Q: How does a nanobody grip a largely helical surface where greasy side chains lie among charged ones? Covering the first kind is favorable, but stripping water from the second has a cost. The target here is a MerR family transcriptional regulator.

Target sequence: MVDLDGDLTRKTWTVAEAAEAAGVDPSVIRQWKCRGKLQPVNPGRGRPRFRAIDVLKAEADTRDRAHRAA

Starting nanobody: QVQLVESGGGLVQAGGSLRLSCAASGSISNYYRVGWYRQAPGKQRELVAAITVFGMEKYADSVKGRFTISRDNAKNTVYLQMNSLKPGDTAVYYCNLVRAGVDGIEHYWGQGTQVTVSS

This is the structural model for those sequences.
Amino acid sequence: MVDLDGDLTRKTWTVAEAAEAAGVDPSVIRQWKCRGKLQPVNPGRGRPRFRAIDVLKAEADTRDRAHRAA
Amino acid sequence: QVQLVESGGGLVQAGGSLRLSCAASGSISNYYRVGWYRQAPGKQRELVAAITVFGMEKYADSVKGRFTISRDNAKNTVYLQMNSLKPGDTAVYYCNLVRAGVDGIEHYWGQGTQVTVSS
Repeated sequence: MVDLDGDLTRKTWTVAEAAEAAGVDPSVIRQWKCRGKLQPVNPGRGRPRFRAIDVLKAEADTRDRAHRAA
Repeated sequence: QVQLVESGGGLVQAGGSLRLSCAASGSISNYYRVGWYRQAPGKQRELVAAITVFGMEKYADSVKGRFTISRDNAKNTVYLQMNSLKPGDTAVYYCNLVRAGVDGIEHYWGQGTQVTVSS
């Protein structure tokens, strides 16, 4: 269900906002970008911004990998 | 803005169970994280449990295996099932909803419900 006020596919976050939302250090967001796990909506243009839903998906995928490795 | 009403708190014997509810005045489907925090007298507010839009659950170590968070988007309600309660769980429990705002991130809080666990 997509709500225009909370549309996670249309809303974007800075590195700082993404870090807060995912509960990780900003360096982790930059690492996800570097590894291609998280792609900015504005590649090569100024400070990176990410779709909110992509940040949350990246968090979920990382947590699943950590659980399997434990 | 959304209004949150917690219920289900009260006095319970150690080993007992309580189910907290947080009823929202509007749709909760656009909140990417919903959660419960608690604050005991003289202590900092701490996360108890949270669940994301993808169903990923987070719990404080002290409640893992005893507490279960859930959300019901159709009823605009967040629940916390608390089993095997201990006196150390005594606190005011706060509902928290988090969404992507027009600018940044928006947090919404309830007024809290008291949970008291007697030995």

A: The starting nanobody has no reliably predicted position on that surface. Every structure and outcome here is computed, with no binding measured. Numbering runs sequentially along each chain, not by an antibody scheme, and each mutant is compared with the parent, the best design so far.

Q: Does binding get worse or better with V102D?

A: Better, most likely. Aspartate replaces valine in CDR3, the third binding loop, and a defined pose appears, with D102 forming a salt bridge to target K11. Valine cannot pair with a lysine's positive charge, so the new bridge plausibly helps fix the loop in place. This mutant becomes the parent.

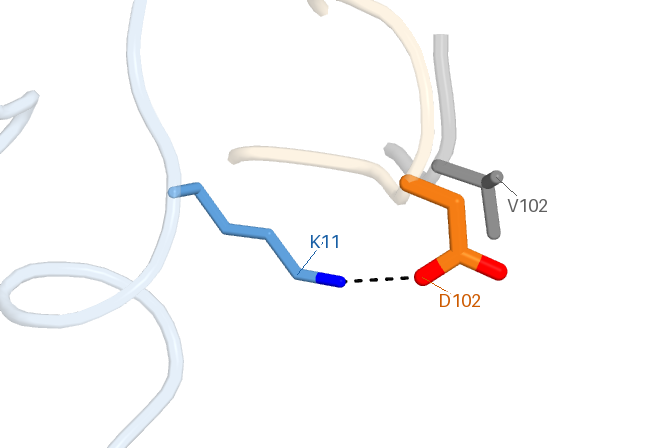
V102D beside target K11, with the old side chain in gray, the new one in orange and the target residue in blue. Only one of the repeated predictions is pictured each time, with dashes for its possible hydrogen bonds; the discussion ignores those that don't recur across predictions.

Q: Does Y32F+F54Y+A100L represent an improvement?

A: No, a large predicted regression. In the parent, Y32 in CDR1 rests on target L8, W13, A21 and L56; F54 in CDR2 lies against target L56, K57 and A60; and A100 in CDR3 meets target K11 and W13. The mutant has no dependable pose, and the three edits cannot be judged separately.

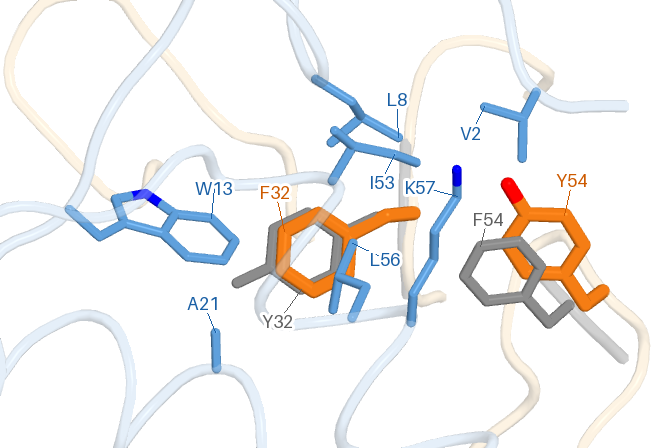
F54Y and Y32F laid onto the parent's pose, near target L8, W13, L56 and K57.

Q: True or false: compared with the parent, A100F+G101N+D102A changes binding very little.

A: False; predicted binding deteriorates sharply, and the pose becomes uncertain. Along CDR3, the mutant enlarges A100 beside target W13, gives a side chain to G101, which grazes target K11, and removes the acid that pairs with that lysine. Any of these could contribute.

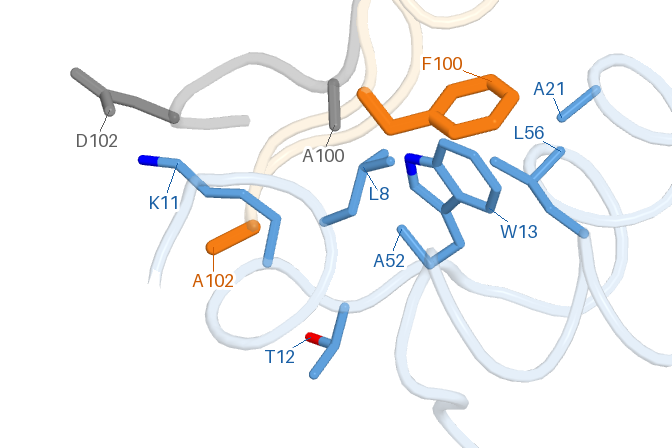
A100F and D102A laid onto the parent's pose, near target L8, K11 and W13.

Q: Is binding worse or better with V53W+A100L+G101D?

A: Much worse, most likely. The parent's V53, in CDR2, only brushes target V2, L8 and L56, while A100 and G101 sit by target K11. All three residues grow, and no clear placement remains. Crowding is a reasonable guess, though its source is unresolved.

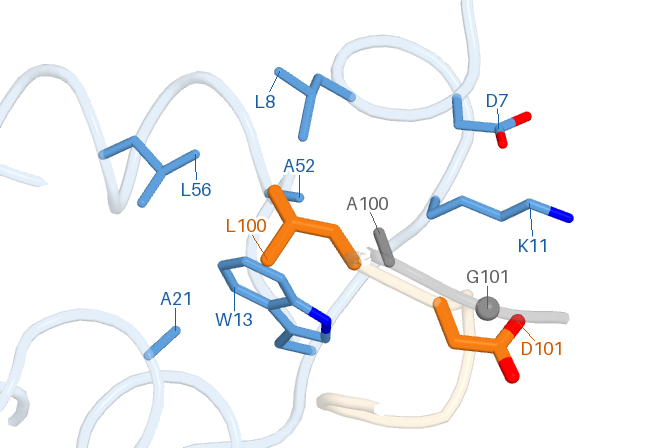
A100L and G101D overlaid on the parent's pose, with target D7, L8, K11 and W13.

Q: Is V53R+F54Y+I105F an improvement?

A: No, it is predicted to be a regression. The parent's I105, in CDR3, lies across target W13, E17, E20 and A21. The mutant puts a ring there and adds a charge and a hydroxyl to the CDR2 residues near target L56. Its pose is too uncertain to show which change matters.

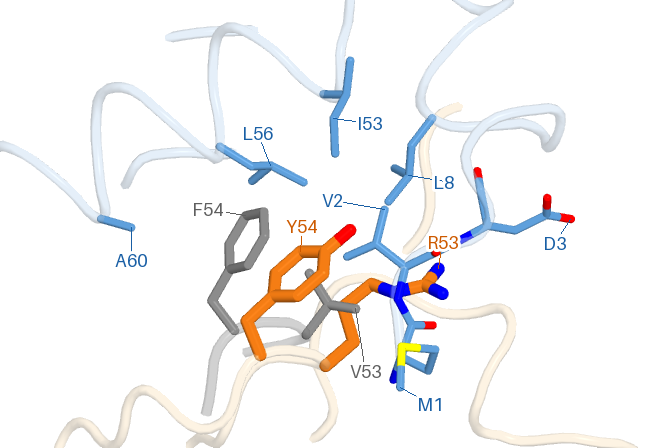
F54Y and V53R overlaid on the parent's pose, with target V2, L8, L56 and A60.

Q: True or false: F54R+G101N+H107F makes little difference to binding.

A: False; modelled binding is far worse, with no settled pose. Arginine replaces the ring lying on target L56, K57 and A60, and G101 loses its glycine flexibility. Also in CDR3, H107 hydrogen-bonds to target E20 in the parent, which a phenylalanine side chain cannot do. Each is a possible cost.

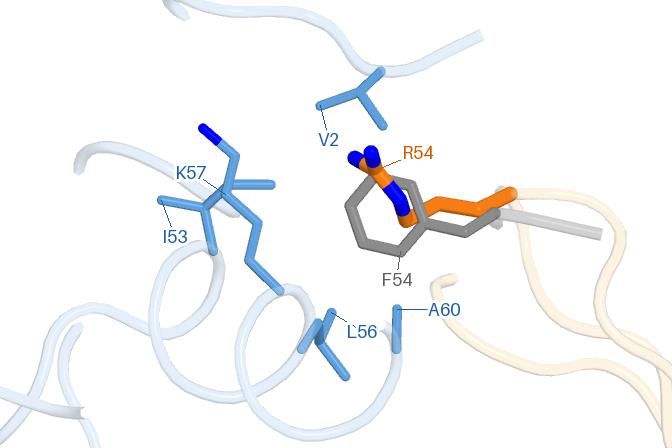
F54R laid onto the parent's pose, near target I53, L56, K57 and A60.

Q: Does Y32F+V53A+H107F make binding worse or better?

A: Far worse, by prediction. The edits remove the hydroxyl from Y32 near target W13, shorten V53 near target L8, and take away the histidine that bonds to target E20. The nanobody can no longer be placed with confidence, and the contacts do not single out a cause.

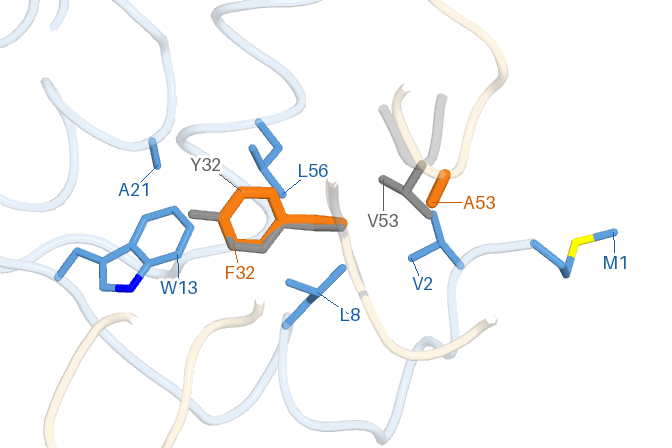
Y32F and V53A laid onto the parent's pose, near target V2, L8, W13 and L56.

Q: Does Y32L+G104K+I105H improve binding?

A: No, a large regression is expected. Leucine removes the aromatic ring from the hydrophobic patch around target W13. Lysine replaces CDR3's G104, which makes a backbone hydrogen bond to that tryptophan, and histidine makes neighboring position 105 more polar. No trustworthy pose survives these combined changes.

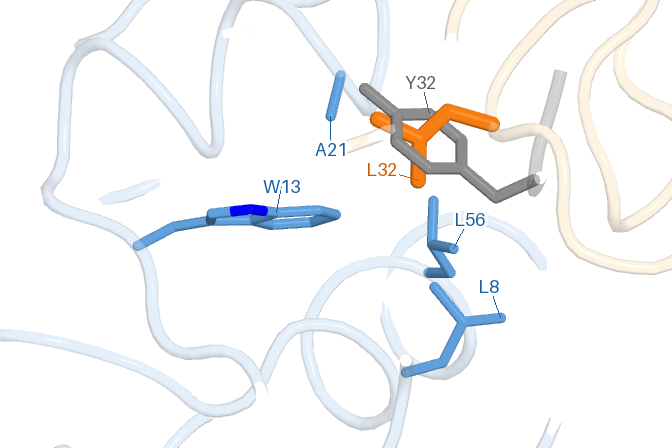
Y32L among target L8, W13, A21 and L56.

Q: True or false: I105Y alone changes binding very little.

A: False; computed binding deteriorates greatly, and the pose is undefined. Isoleucine fits against target W13, E17, E20 and A21. The longer, rigid tyrosine presumably cannot take that space without disturbing the loop.

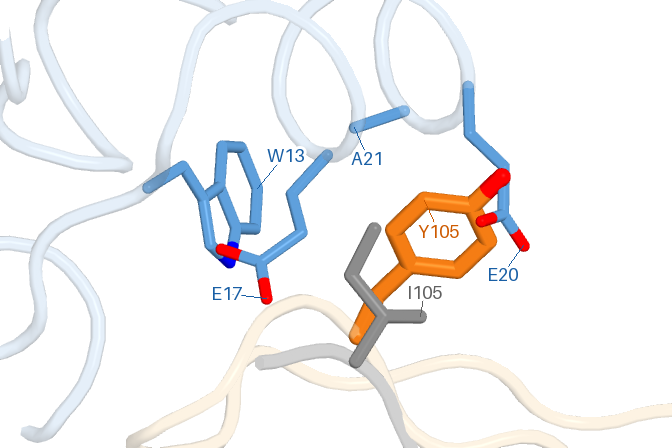
I105Y overlaid on the parent's pose, with target W13, E17, E20 and A21.

Q: Does binding get worse or better with Y32F+D103F+I105P?

A: Better, most likely. F32 keeps the contacts with target L8, W13 and L56 but gives up A21. In CDR3, F103 brushes target E17, where D103 has no consistent partner, and P105 covers only target E20 and A21.

The hydrogen bonds change too. Binder R33, in CDR1, gains one to the backbone of target A21, and the backbone bond to target W13 passes from binder G104 to G101. Proline restricts backbone shape and may help rearrange the loop, but no single edit can take the credit. All three are carried forward.

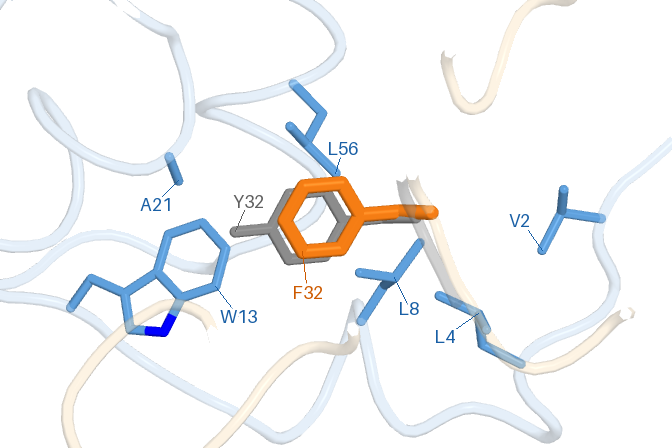
Y32F among target V2, L4, L8, W13, A21 and L56.

Q: Does S29N represent an improvement?

A: No; predicted binding is neither better nor worse. S29 in CDR1 skims target V2 and L4, whereas asparagine settles against that leucine. Binder R99 gains a salt bridge to target D7, and binder D102 gains packing against target K11. The added contacts bring no clear benefit, so the parent keeps serine.

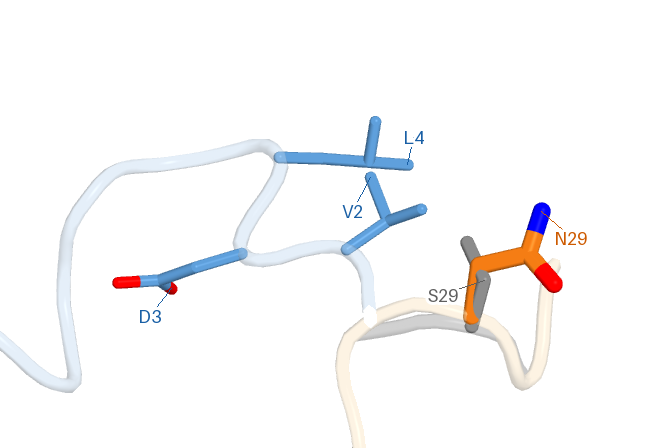
S29N beside target V2, D3 and L4.

Q: True or false: S29K changes binding very little.

A: False; binding is predicted to deteriorate severely. Replacing the lightly engaged serine with lysine leaves no reliable pose. The contacts do not explain this, especially as nearby target D3 and D5 might seem to welcome a positive charge.

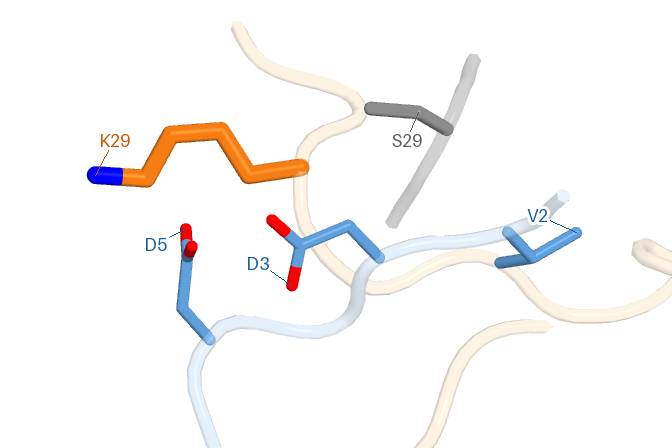
S29K laid onto the parent's pose, near target V2, D3 and D5.

Q: Is binding worse or better with A100L by itself?

A: Much worse, most likely. The parent's alanine sets its methyl group against target W13, and with leucine the pose becomes uncertain. That suggests room for only a small side chain. It also fits the earlier combinations containing A100L or A100F, although those have a different parent.

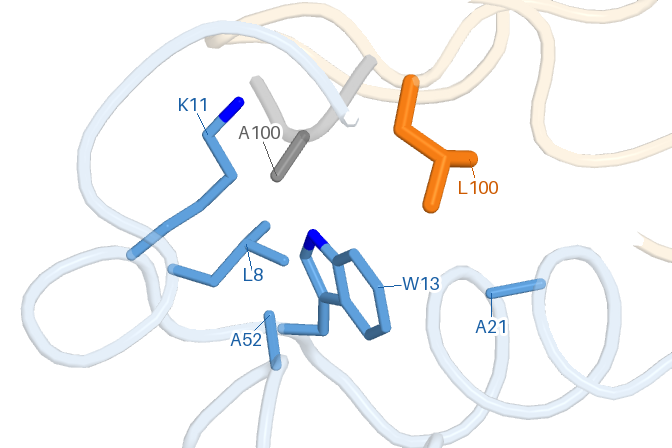
A100L among target L8, K11, W13, A21 and A52.

Q: Is P105F an improvement?

A: No, the prediction is a regression. Phenylalanine reaches target W13 and E17 as well as E20 and A21. Binder F54 gains contact with target I53, and binder M56 with target E59. However, binder V53 leaves target L56, R33 moves its hydrogen bond from the backbone of target A21 to that of E20, and G101 loses its bond to target W13. The extra packing apparently fails to repay the rearrangement.

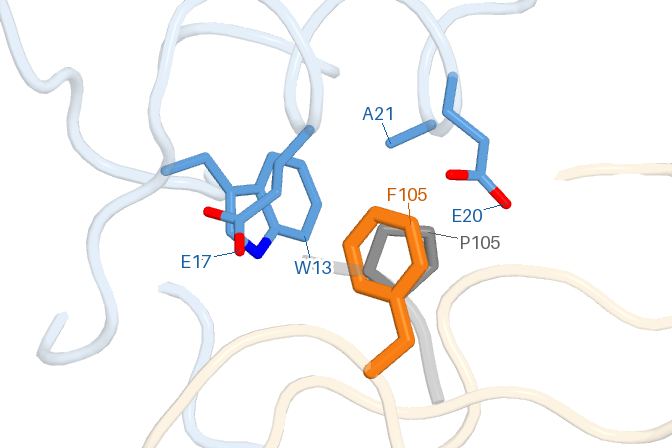
P105F against target W13, E17, E20 and A21.

Q: True or false: compared with the parent, E57W changes binding very little.

A: False; modelled binding improves. E57 in CDR2 has no lasting target contact, whereas tryptophan hydrogen-bonds to target E59. Swapping an acid for a ring with an NH donor plausibly suits this acidic neighbor and may also ease charge repulsion. Binder M56 trades packing against target R63 for a backbone hydrogen bond to it, while binder V53 loses contact with target L56. E57W joins the parent.

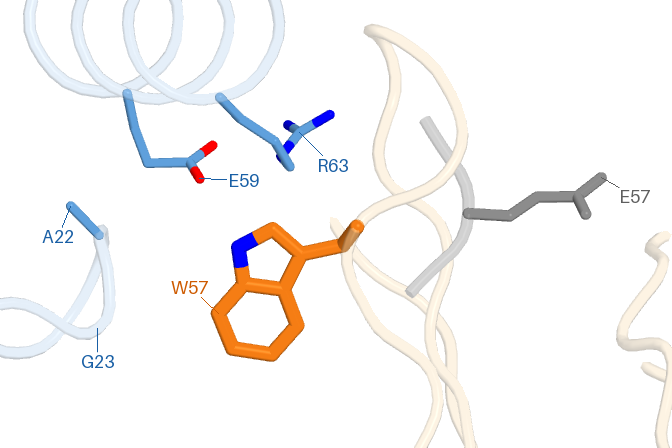
E57W with the old binder laid onto the new pose, near target A22, G23, E59 and R63.

Q: Does V53W make binding worse or better?

A: Far worse, most likely. Valine rests on target V2 and L4, but tryptophan lies against target A22, L56, E59, A60 and R63 in a shifted pose. The hydrogen bonds from binder M56 and W57 to target R63 and E59 disappear, as does the contact of binder A100 with target W13. The large ring seems to find room at the expense of the surrounding interface.

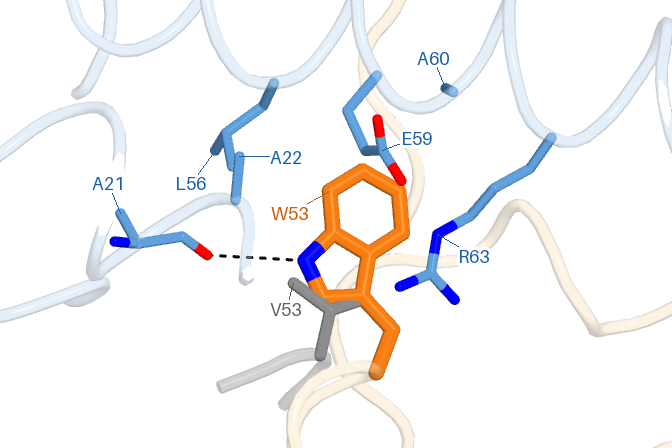
V53W with the old binder laid onto the new pose, near target A22, L56, E59, A60 and R63.

Q: Does G104K represent an improvement?

A: No, a large computed regression. Glycine lightly touches target W13 and E17, and lysine lies against that glutamate without a predicted salt bridge. Binder F32 gains contact with target A21, and binder P105 with target W13, but G101 loses its backbone bond to that tryptophan. P105F loses the same bond, which suggests that the shape of CDR3 matters more here than added contact.

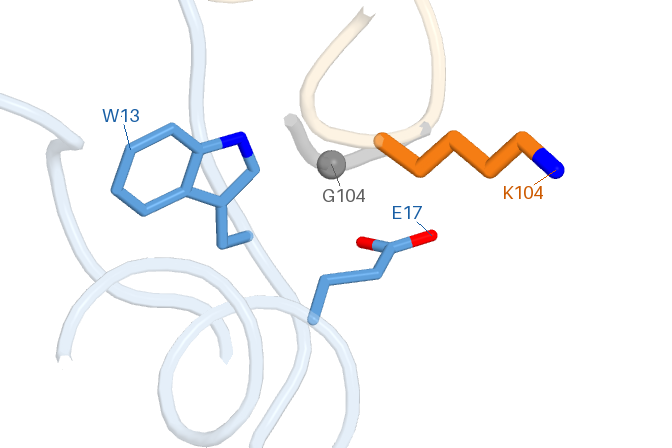
G104K beside target W13 and E17.

Q: Which design is best overall?

A: The one carrying Y32F+E57W+V102D+D103F+I105P. It is predicted to bind far better than the starting nanobody, with a confidently modelled interface.

Final nanobody: QVQLVESGGGLVQAGGSLRLSCAASGSISNYFRVGWYRQAPGKQRELVAAITVFGMWKYADSVKGRFTISRDNAKNTVYLQMNSLKPGDTAVYYCNLVRAGDFGPEHYWGQGTQVTVSS

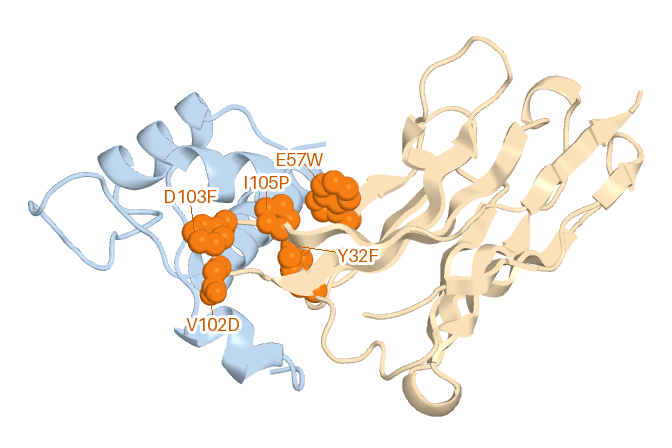
The whole final complex, with the target in pale blue, the binder in pale orange and the side chains that differ from the start as orange spheres.

Q: What does this target want from a binder?

A: The predictions favor hydrophobic packing supported by well-placed polar partners. Aromatic F32 covers target L8, W13 and L56, and aromatic F54 covers target L56, K57 and A60, though neither position is varied alone. Compact residues fit around them: V53 on target V2 and L4, A100 on target W13, and P105 on target E20 and A21.

For polar contacts, they favor an acid at binder position 102 facing target K11 and a hydrogen-bonding tryptophan at 57 facing target E59. Hydrogen bonds involving the backbone also link binder R33 to target A21, binder M56 to target R63, and binder G101 to target W13.

They disfavor bulky replacements at binder positions 53 and 100, aromatic rings at 105, and lysine at 29 or 104. On this surface, preserving the loops' fit and hydrogen bonds is expected to matter more than touching additional target residues.